# Editing a minibinder against a BrnT family toxin

The starting design was a 73-residue minibinder that lay against a bacterial BrnT family toxin using a loop and its second and third helices.

Target sequence: MRVGRKQAPGTLRLRGLDFALVNAIDWDTATYRRRERGGEVRYVSLAMLGDRLHHVVWTPRGRNTRIISMRKANDREIARYEQEQT

Starting design: MSKLKKFVKELINKVENDEDDVEFFADEFGENGEIALALASLFLLYVIGKPISKSEAKKILEEALKELEEEEQ

Predicted starting complex, target first:
């Protein structure tokens, strides 16, 4: 029996996937830049997810991380990331 | 068509065509930002091979699309 939108298979299976993504990101080797001084504080990180470097915008929420945006890093960002690892 | 529904259709197409990249900005989805993040998370976890298979990813996305289409009625 289905009880509204909360129990629909598609949307119910989406719960917790943001947490799983945060746990899959390699924060130990990530870079960090703080942004957004006039409003909510945001961080920009270059971080590995699997075998690819990603550009991640995020903000702390208590003990958790809220991802605001994510995309693959471009070549300039990759070069900068590699420089900072040395 | 709502931004969220368009995003789900985009992800389904990417899964079907074996595309391995997505870009999303939660701010573009307004109050649907958490759902958009969850959808992007599903796709990225599928891409990196964590326990979500291609068929599972497609099924979940198609069910989400169906639910969104029902909400428009």
């Amino acid at each position: 029996m289905r009880v509204g939108r909360k129990q629909a298979p598609g949307t119910l299976r989406l719960r917790g996937l943001d947490f799983a993504l945060v746990n899959a990101i390699d924060w130990d080797t990530a870079t960090y830049r703080r942004r957004e001084r006039g409003g909510e504080v945001r961080y920009v990180s270059l971080a590995m997810l699997g075998d690819r470097l990603h550009h991640v915008v995020w903000t702390p929420r208590g003990r958790n991380t809220r991802i605001i945006s994510m995309r693959k890093a471009n070549d300039r960002e990759i070069a900068r990331y590699e420089q900072e690892q040395t | 068509m709502s931004k969220l529904k368009k995003f789900v259709k985009e992800l389904i197409n990417k899964v079907e065509n074996d595309e391995d990249d997505v870009e999303f900005f939660a701010d573009e989805f307004g109050e649907n930002g958490e759902i958009a993040l969850a959808l992007a998370s599903l796709f990225l976890l599928y891409v990196i091979g964590k326990p979500i298979s291609k068929s599972e990813a497609k099924k979940i996305l198609e069910e989400a699309l169906k639910e969104l289409e029902e909400e428009e009625q």

The binder's loop paired with a target strand through backbone hydrogen bonds from F24 and A26. Helix 2 covered a hydrophobic patch that included target L14, L17, L21 and L49, while helix 3 lay near target T11 and R13.

All structures and outcomes here were computed, so they are plausible predictions that no measurement has confirmed. Each trial edited the best design so far, called the reference, and its edits were carried forward only where stated. Residues belong to the binder unless marked as the target's.

## 1. V22Y + E63Q

Loop residue V22 grazed target M70, R71 and K72, and E63 in helix 3 grazed target P9, G10 and R13. In this variant, the predicted bond with the target was weaker than in the reference. Neither new side chain made firm contact, and D21 stopped resting on target K72, although D20 gained a hydrogen bond there. These shifts did not clearly explain the loss.

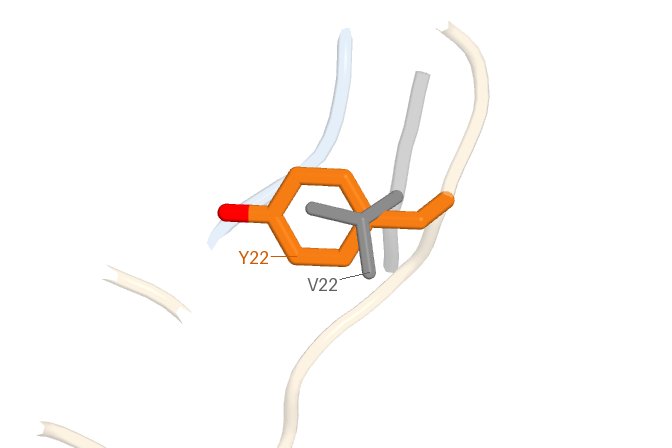
V22Y, with no target residue near enough to draw; close-ups show old side chains in gray, new ones in orange and target residues in blue. Throughout, dashed lines are the polar contacts of just the one model drawn; only those that persist from model to model count as bonds in the text.

## 2. D21K + F24W + K59E

In the loop, D21 touched target K72 and F24 lay against target I68 and S69. K59 in helix 3 sat near the like-charged target R13. Against the target, the variant was predicted to perform far worse than the reference. It could not be placed reliably. A bulkier ring or a lysine facing target K72 may have disturbed the loop.

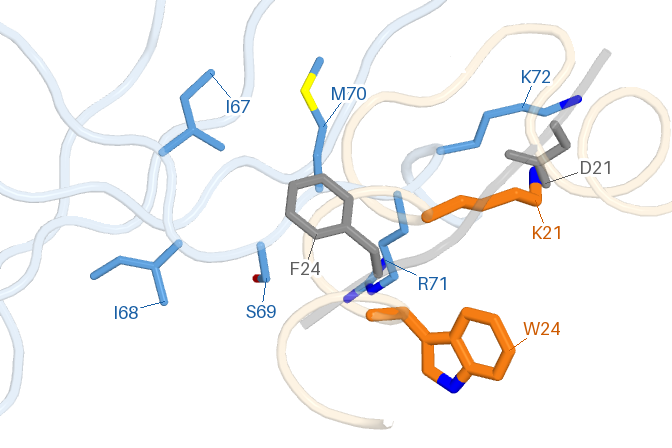
F24W and D21K, laid onto the earlier design's pose, beside target I67 to K72.

## 3. F25Y + L44V + I48V + E67K

Loop residue F25 touched target S69, and E67 in helix 3 hydrogen-bonded to target T11. In helix 2, L44 met target L21, L49 and M70, and I48 met target L49. With these edits in the binder, predicted affinity fell sharply. Y25 and both valines kept their partners, but K67 lost the hydrogen bond, and L45 and I60 lost packing. Charge reversal or shorter side chains may have loosened the fit.

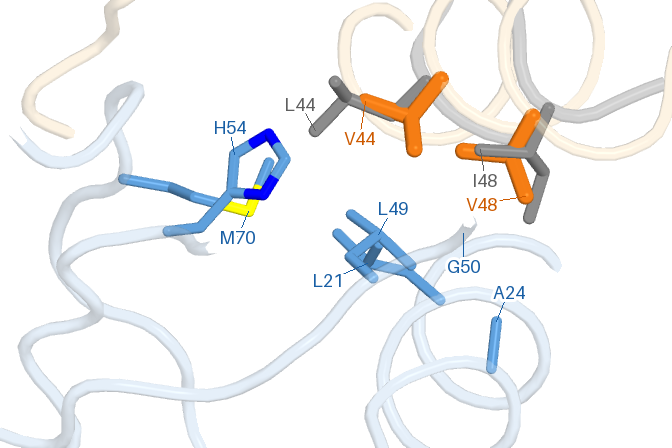
L44V and I48V near target L21, L49 and M70.

## 4. F25H + A38E + I48N

F25 rested on target S69, while A38 and I48 in helix 2 touched target L14 and L49, respectively. These edits seemed to leave modelled affinity higher, and the variant became the reference.

H25 and N48 kept the old contacts. E38 hydrogen-bonded to the backbone of target L17 and D18, and D20 engaged target R52. Backbone NH groups near the start of a helix often lack partners, so a carboxylate there plausibly gained more than it paid for approaching the negative target D18.

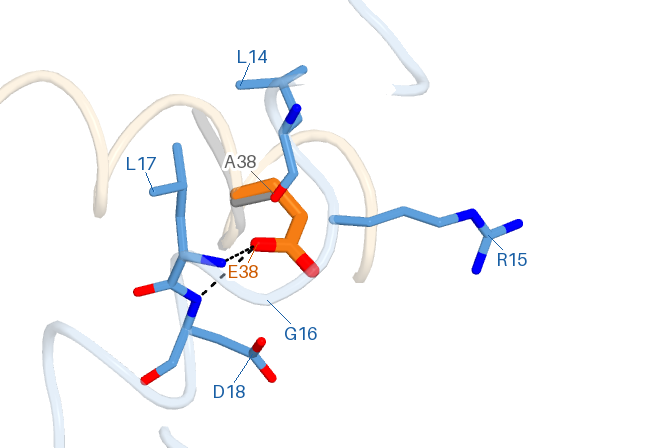
A38E beside target L14 to D18.

## 5. D20G + E67D

Loop residue D20 formed a salt bridge with target R52, and E67 now touched target A8. With these edits, the modelled binder appeared to bind about as tightly. G20 kept only a backbone hydrogen bond to target R52, while D67 bonded to the backbone of target G10 and T11. A loss and a gain may have cancelled.

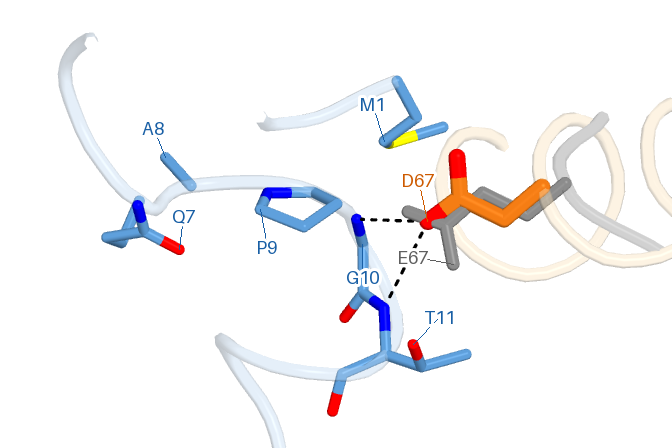
E67D beside target Q7 to T11.

## 6. L37T + E38D + E63L

L37 in helix 2 lay against target D18 and I67, E38 held the target backbone, and E63 touched target P9. For this variant, computed binding was lower. T37 and L63 made only glancing contact, and D38 bonded to the backbone of target D18 but no longer to target L17. The shorter side chains at 37 and 38 probably lacked reach.

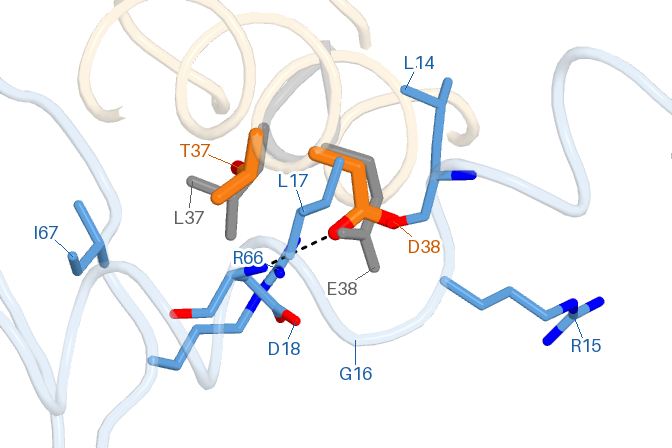
E38D and L37T near target L14, L17, D18 and I67.

## 7. D21Y + E23F + H25Y + E63D

Loop residues D21, E23 and H25 touched target K72, R71 and S69, respectively, and E63 touched target P9. The variant's predicted bond with the target was weaker than the reference's. Y21 and F23 kept their partners, Y25 shifted to target I68, and D63 had no lasting contact. The aromatic rings apparently added little, though the cause of the decline was unclear.

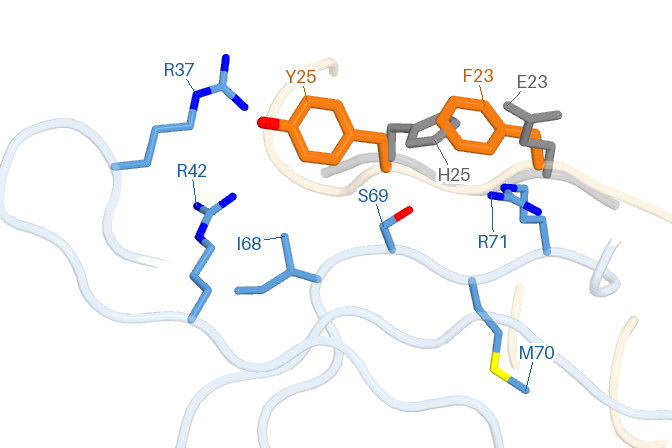
H25Y and E23F near target I68 to R71.

## 8. A26V + E38Y + S41A + L45P

A26 paired with target I68 and E38 held the target backbone. Further along helix 2, S41 touched target L17 and L21, and L45 touched target A20 and L21. The variant performed far worse than the reference in the prediction, with no dependable binding position. Proline lacks the backbone NH that a helix needs, making P45 a likely but unproven culprit.

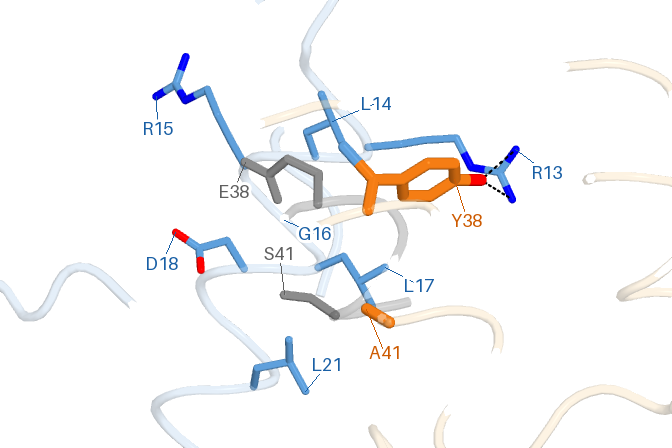
E38Y and S41A near target L14, L17, D18 and L21.

## 9. D21G + S41T + A64L + E67Y

D21 touched target K72, and S41 sat against target L17 and L21. In helix 3, A64 grazed target G10 and E67 touched target A8. When these edits went in, expected affinity dropped steeply. The arrangement of the complex became uncertain. Added bulk at 41, 64 or 67 may have crowded the interface.

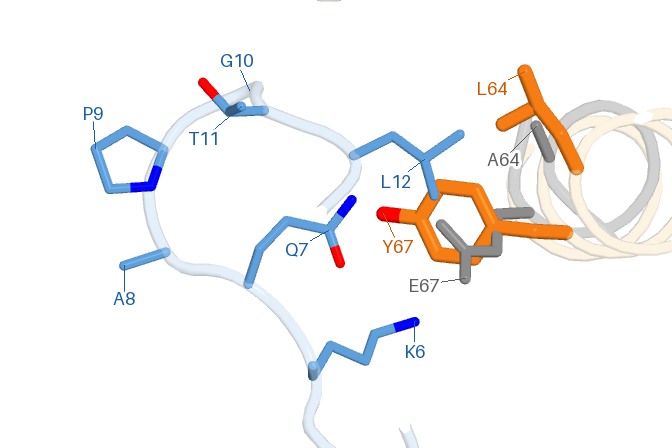
E67Y and A64L beside target K6 to L12.

## 10. F24V + E38K + L42M + I60L

F24 lay on target I68 and S69, and E38 held the target backbone. L42 in helix 2 touched target L14 and L17, and I60 in helix 3 touched target R13 and L14. These edits seemed to leave predicted affinity much lower.

K38 gained a salt bridge with target D18 but lost the backbone bonds. M42 and L60 both left target L14, and V24 kept its strand pairing but shifted its packing to target M70. Opposite charges apparently could not make up for these losses.

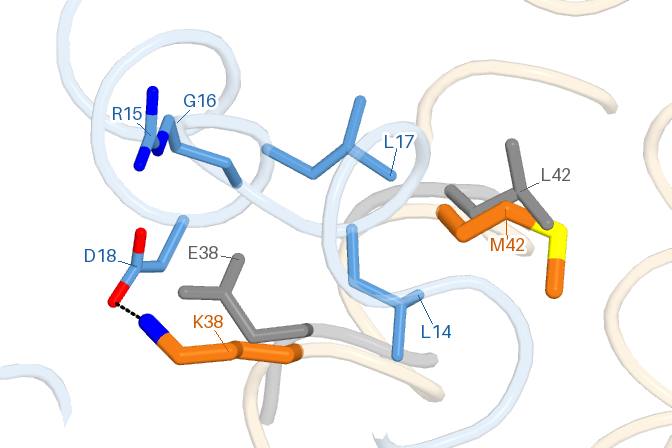
E38K and L42M beside target L14 to D18.

## 11. K59E + A64V

In helix 3, K59 had no lasting contact and A64 only brushed target G10. With these edits, the modelled binder appeared to bind more tightly, and it became the reference.

E59 formed a salt bridge with target R13, and V64 nestled against target G10, T11 and L14. Either the charge pairing or the filled space could have helped. K59E had also appeared in trial 2, which suggested that the loop edits caused that setback.

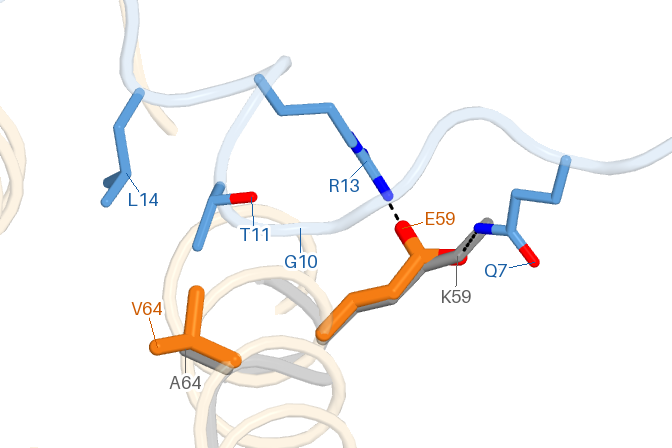
A64V and K59E near target G10, T11, R13 and L14.

## 12. N32D + V47A + K50I

Loop residues N32 and K50 had no persistent target partners, and V47 in helix 2 grazed target R52. For this variant, predicted binding was about steady, and the reference stayed. I50 found hydrophobic contact with target A24 and L49, while D32 and A47 added nothing. D27 lost its salt bridge with target R42, perhaps offsetting the gain.

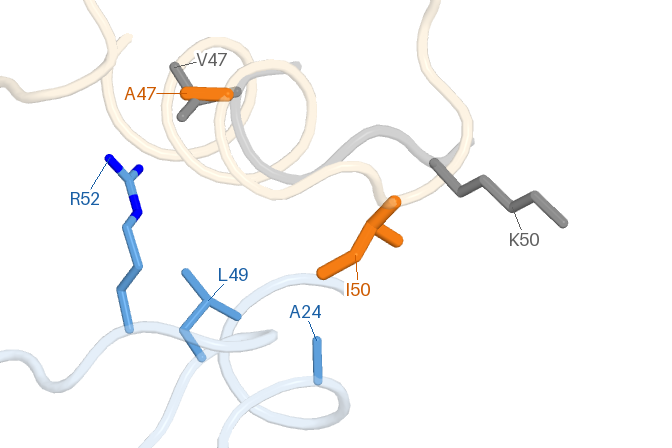
K50I and V47A near target A24, L49 and R52.

## 13. F24M + L39F + S41R + N48L

F24 lay along the target strand. In helix 2, L39 touched target L14, S41 touched target L17 and L21, and N48 touched target L49. The variant's computed bond with the target was far weaker than the reference's, and no trustworthy placement emerged. A long, charged arginine probably fitted poorly where serine had sat against leucines, though any edit could have contributed.

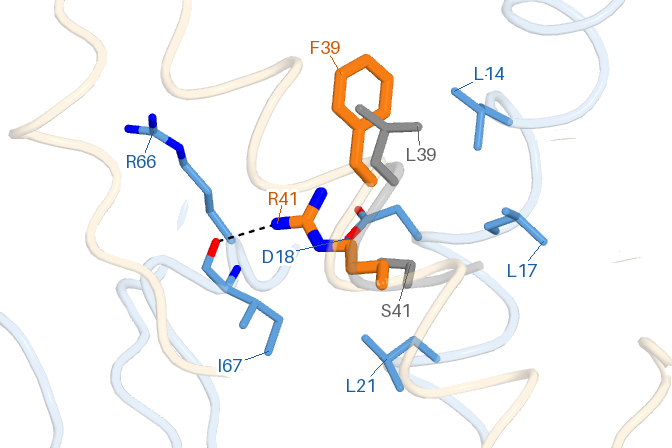
S41R and L39F near target L14, L17, D18 and L21.

## 14. D21G + E23V + V47A + K50I

D21 and E23 rested on target K72 and R71, respectively. V47 grazed target R52, and K50 had no lasting partner. Against the target, the variant was predicted to perform better than the reference, and replaced it.

I50 again met target A24 and L49, and A47 made a backbone hydrogen bond to target R52 as D20 lost its own. G21 and V23 only skimmed the target. Since V47A + K50I had brought no gain in trial 12, the edits at 21 and 23, or the absence of N32D, probably mattered. The contacts did not show how.

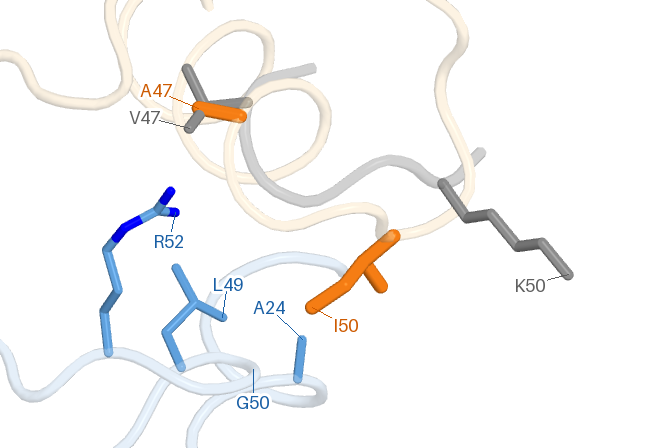
K50I and V47A near target A24, L49, G50 and R52.

## 15. H25D + E38F + E59K

H25 touched target S69, E38 bonded to the backbone of target G16, L17 and D18, and E59 paired with target R13. Putting these edits into the binder lowered predicted affinity. D25 kept its contact and F38 still touched target L14 and D18, but the backbone bonds and the salt bridge vanished. Losing these polar interactions was the likeliest cause.

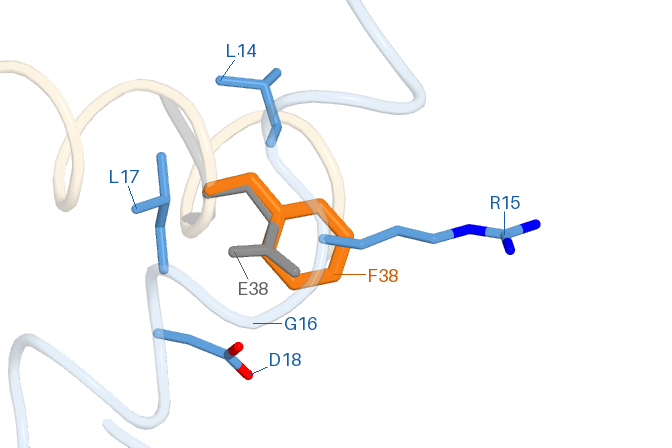
E38F beside target L14 to D18.

## 16. L39Q + L44Y + E67Q + E71A

L39 touched target L14, and L44 sat among target L21, L49 and M70. In helix 3, E67 hydrogen-bonded to target G10 and T11, while E71 had no steady partner. These edits seemed to leave computed affinity far lower.

Q39 lost contact, Y44 traded target L21 and L49 for target H54, and Q67 lost the hydrogen bonds. The hydrophobic patch probably suited leucine better than polar or larger replacements, and helix 3 may also have lost an anchor.

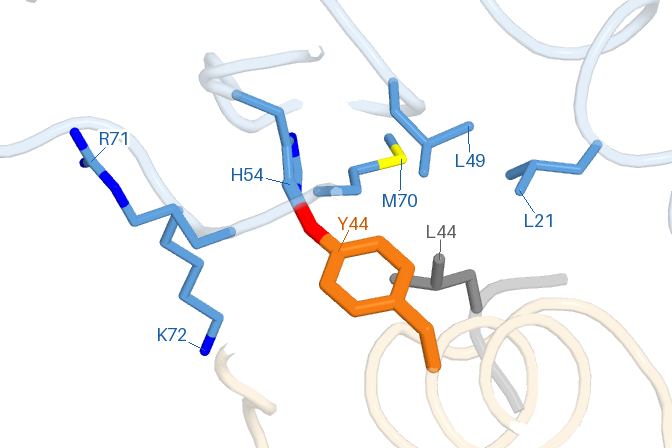
L44Y near target L21, L49, H54 and M70.

## 17. A26F + L39I + N48D

A26 paired with target I68, L39 touched target L14, and N48 touched target L49 while hydrogen-bonding to target R52. With these edits, the modelled binder appeared to bind less tightly.

Yet F26 reached target R66, I39 kept its partner, and D48 gained a salt bridge with target R52 and a hydrogen bond to target H54. Elsewhere, I35 left target L14 and I50 left target L49. Lost packing, or the cost of partly burying a charge, may have outweighed the additions.

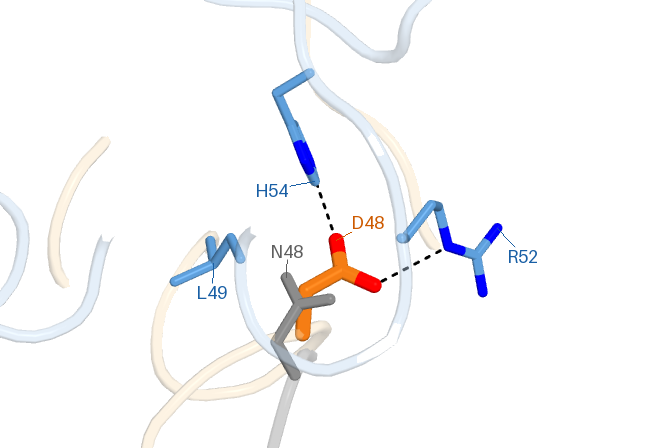
N48D near target L49, R52 and H54.

## 18. L45I + E63D

L45 lay on target A20 and L21, and E63 now formed a salt bridge with target R13. For this variant, expected binding was lower. Both positions kept their partners, and I45 added target L17, but D20 and N48 lost contacts with target R52, and I50 left target A24. Branching nearer the backbone, or a shorter acid, may have nudged the binder out of position.

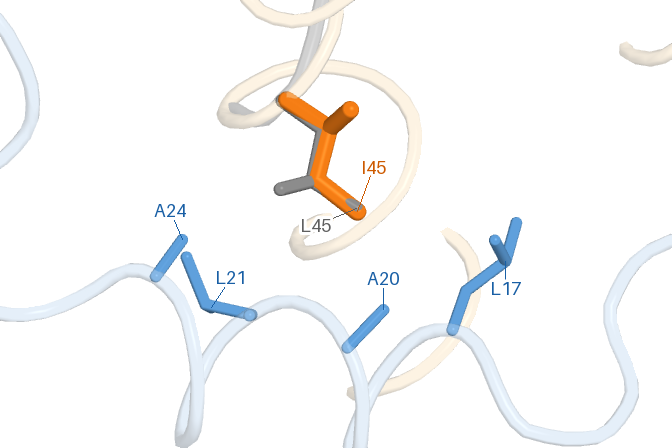
L45I near target L17, A20, L21 and A24.

## 19. V23M + A26G + N48Y + E63P

V23 skimmed target M70 and R71, A26 paired with target I68, N48 bonded to target R52, and E63 bridged to target R13. In this variant, the predicted bond with the target was far weaker than in the reference. M23 and Y48 gained packing, but Y48 lost the hydrogen bond, G26 kept only its backbone pairing, and the salt bridges from 20 and 63 disappeared. Proline may also have distorted helix 3.

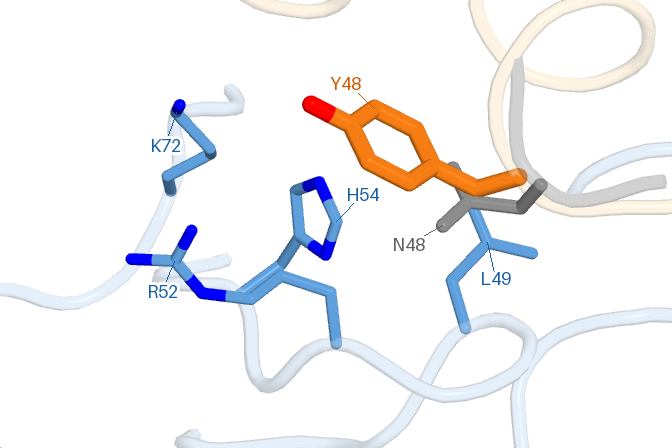
N48Y near target L49, R52, H54 and K72.

## The final design and what the target wants

The best design came from trial 14 and was predicted to bind far better than the start, with a confidently modelled interface. It carried D21G + E23V + F25H + A38E + V47A + I48N + K50I + K59E + A64V.

Final design: MSKLKKFVKELINKVENDEDGVVFHADEFGENGEIALELASLFLLYANGIPISKSEAKEILEEVLKELEEEEQ

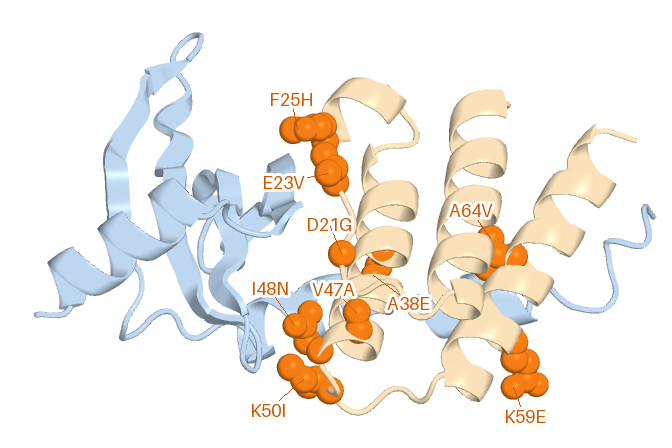
The final complex, with the target in pale blue, the binder in pale orange and side chains that differ from the start as orange spheres.

Because edits always came in groups, the preferences at single positions remained inferences. The predictions favored a hydrophobic center, with leucines at 39, 42, 44 and 45 and a small serine at 41 covering target L14, L17, L21 and L49. L37, I50, I60 and V64 extended the packing, while F24 and A26 paired with the target strand.

Around that center, the predictions favored well-placed polar groups. Glutamates at 38 and 67 held the target backbone, glutamates at 59 and 63 met target R13, and D20 and N48 engaged target R52.

The predictions went against variants with proline in the helices, added bulk at 26 or 41, or replacements for F24, E38 or the central leucines. They favored preserving the packing and backbone hydrogen bonds over adding an aromatic ring or a salt bridge at their expense.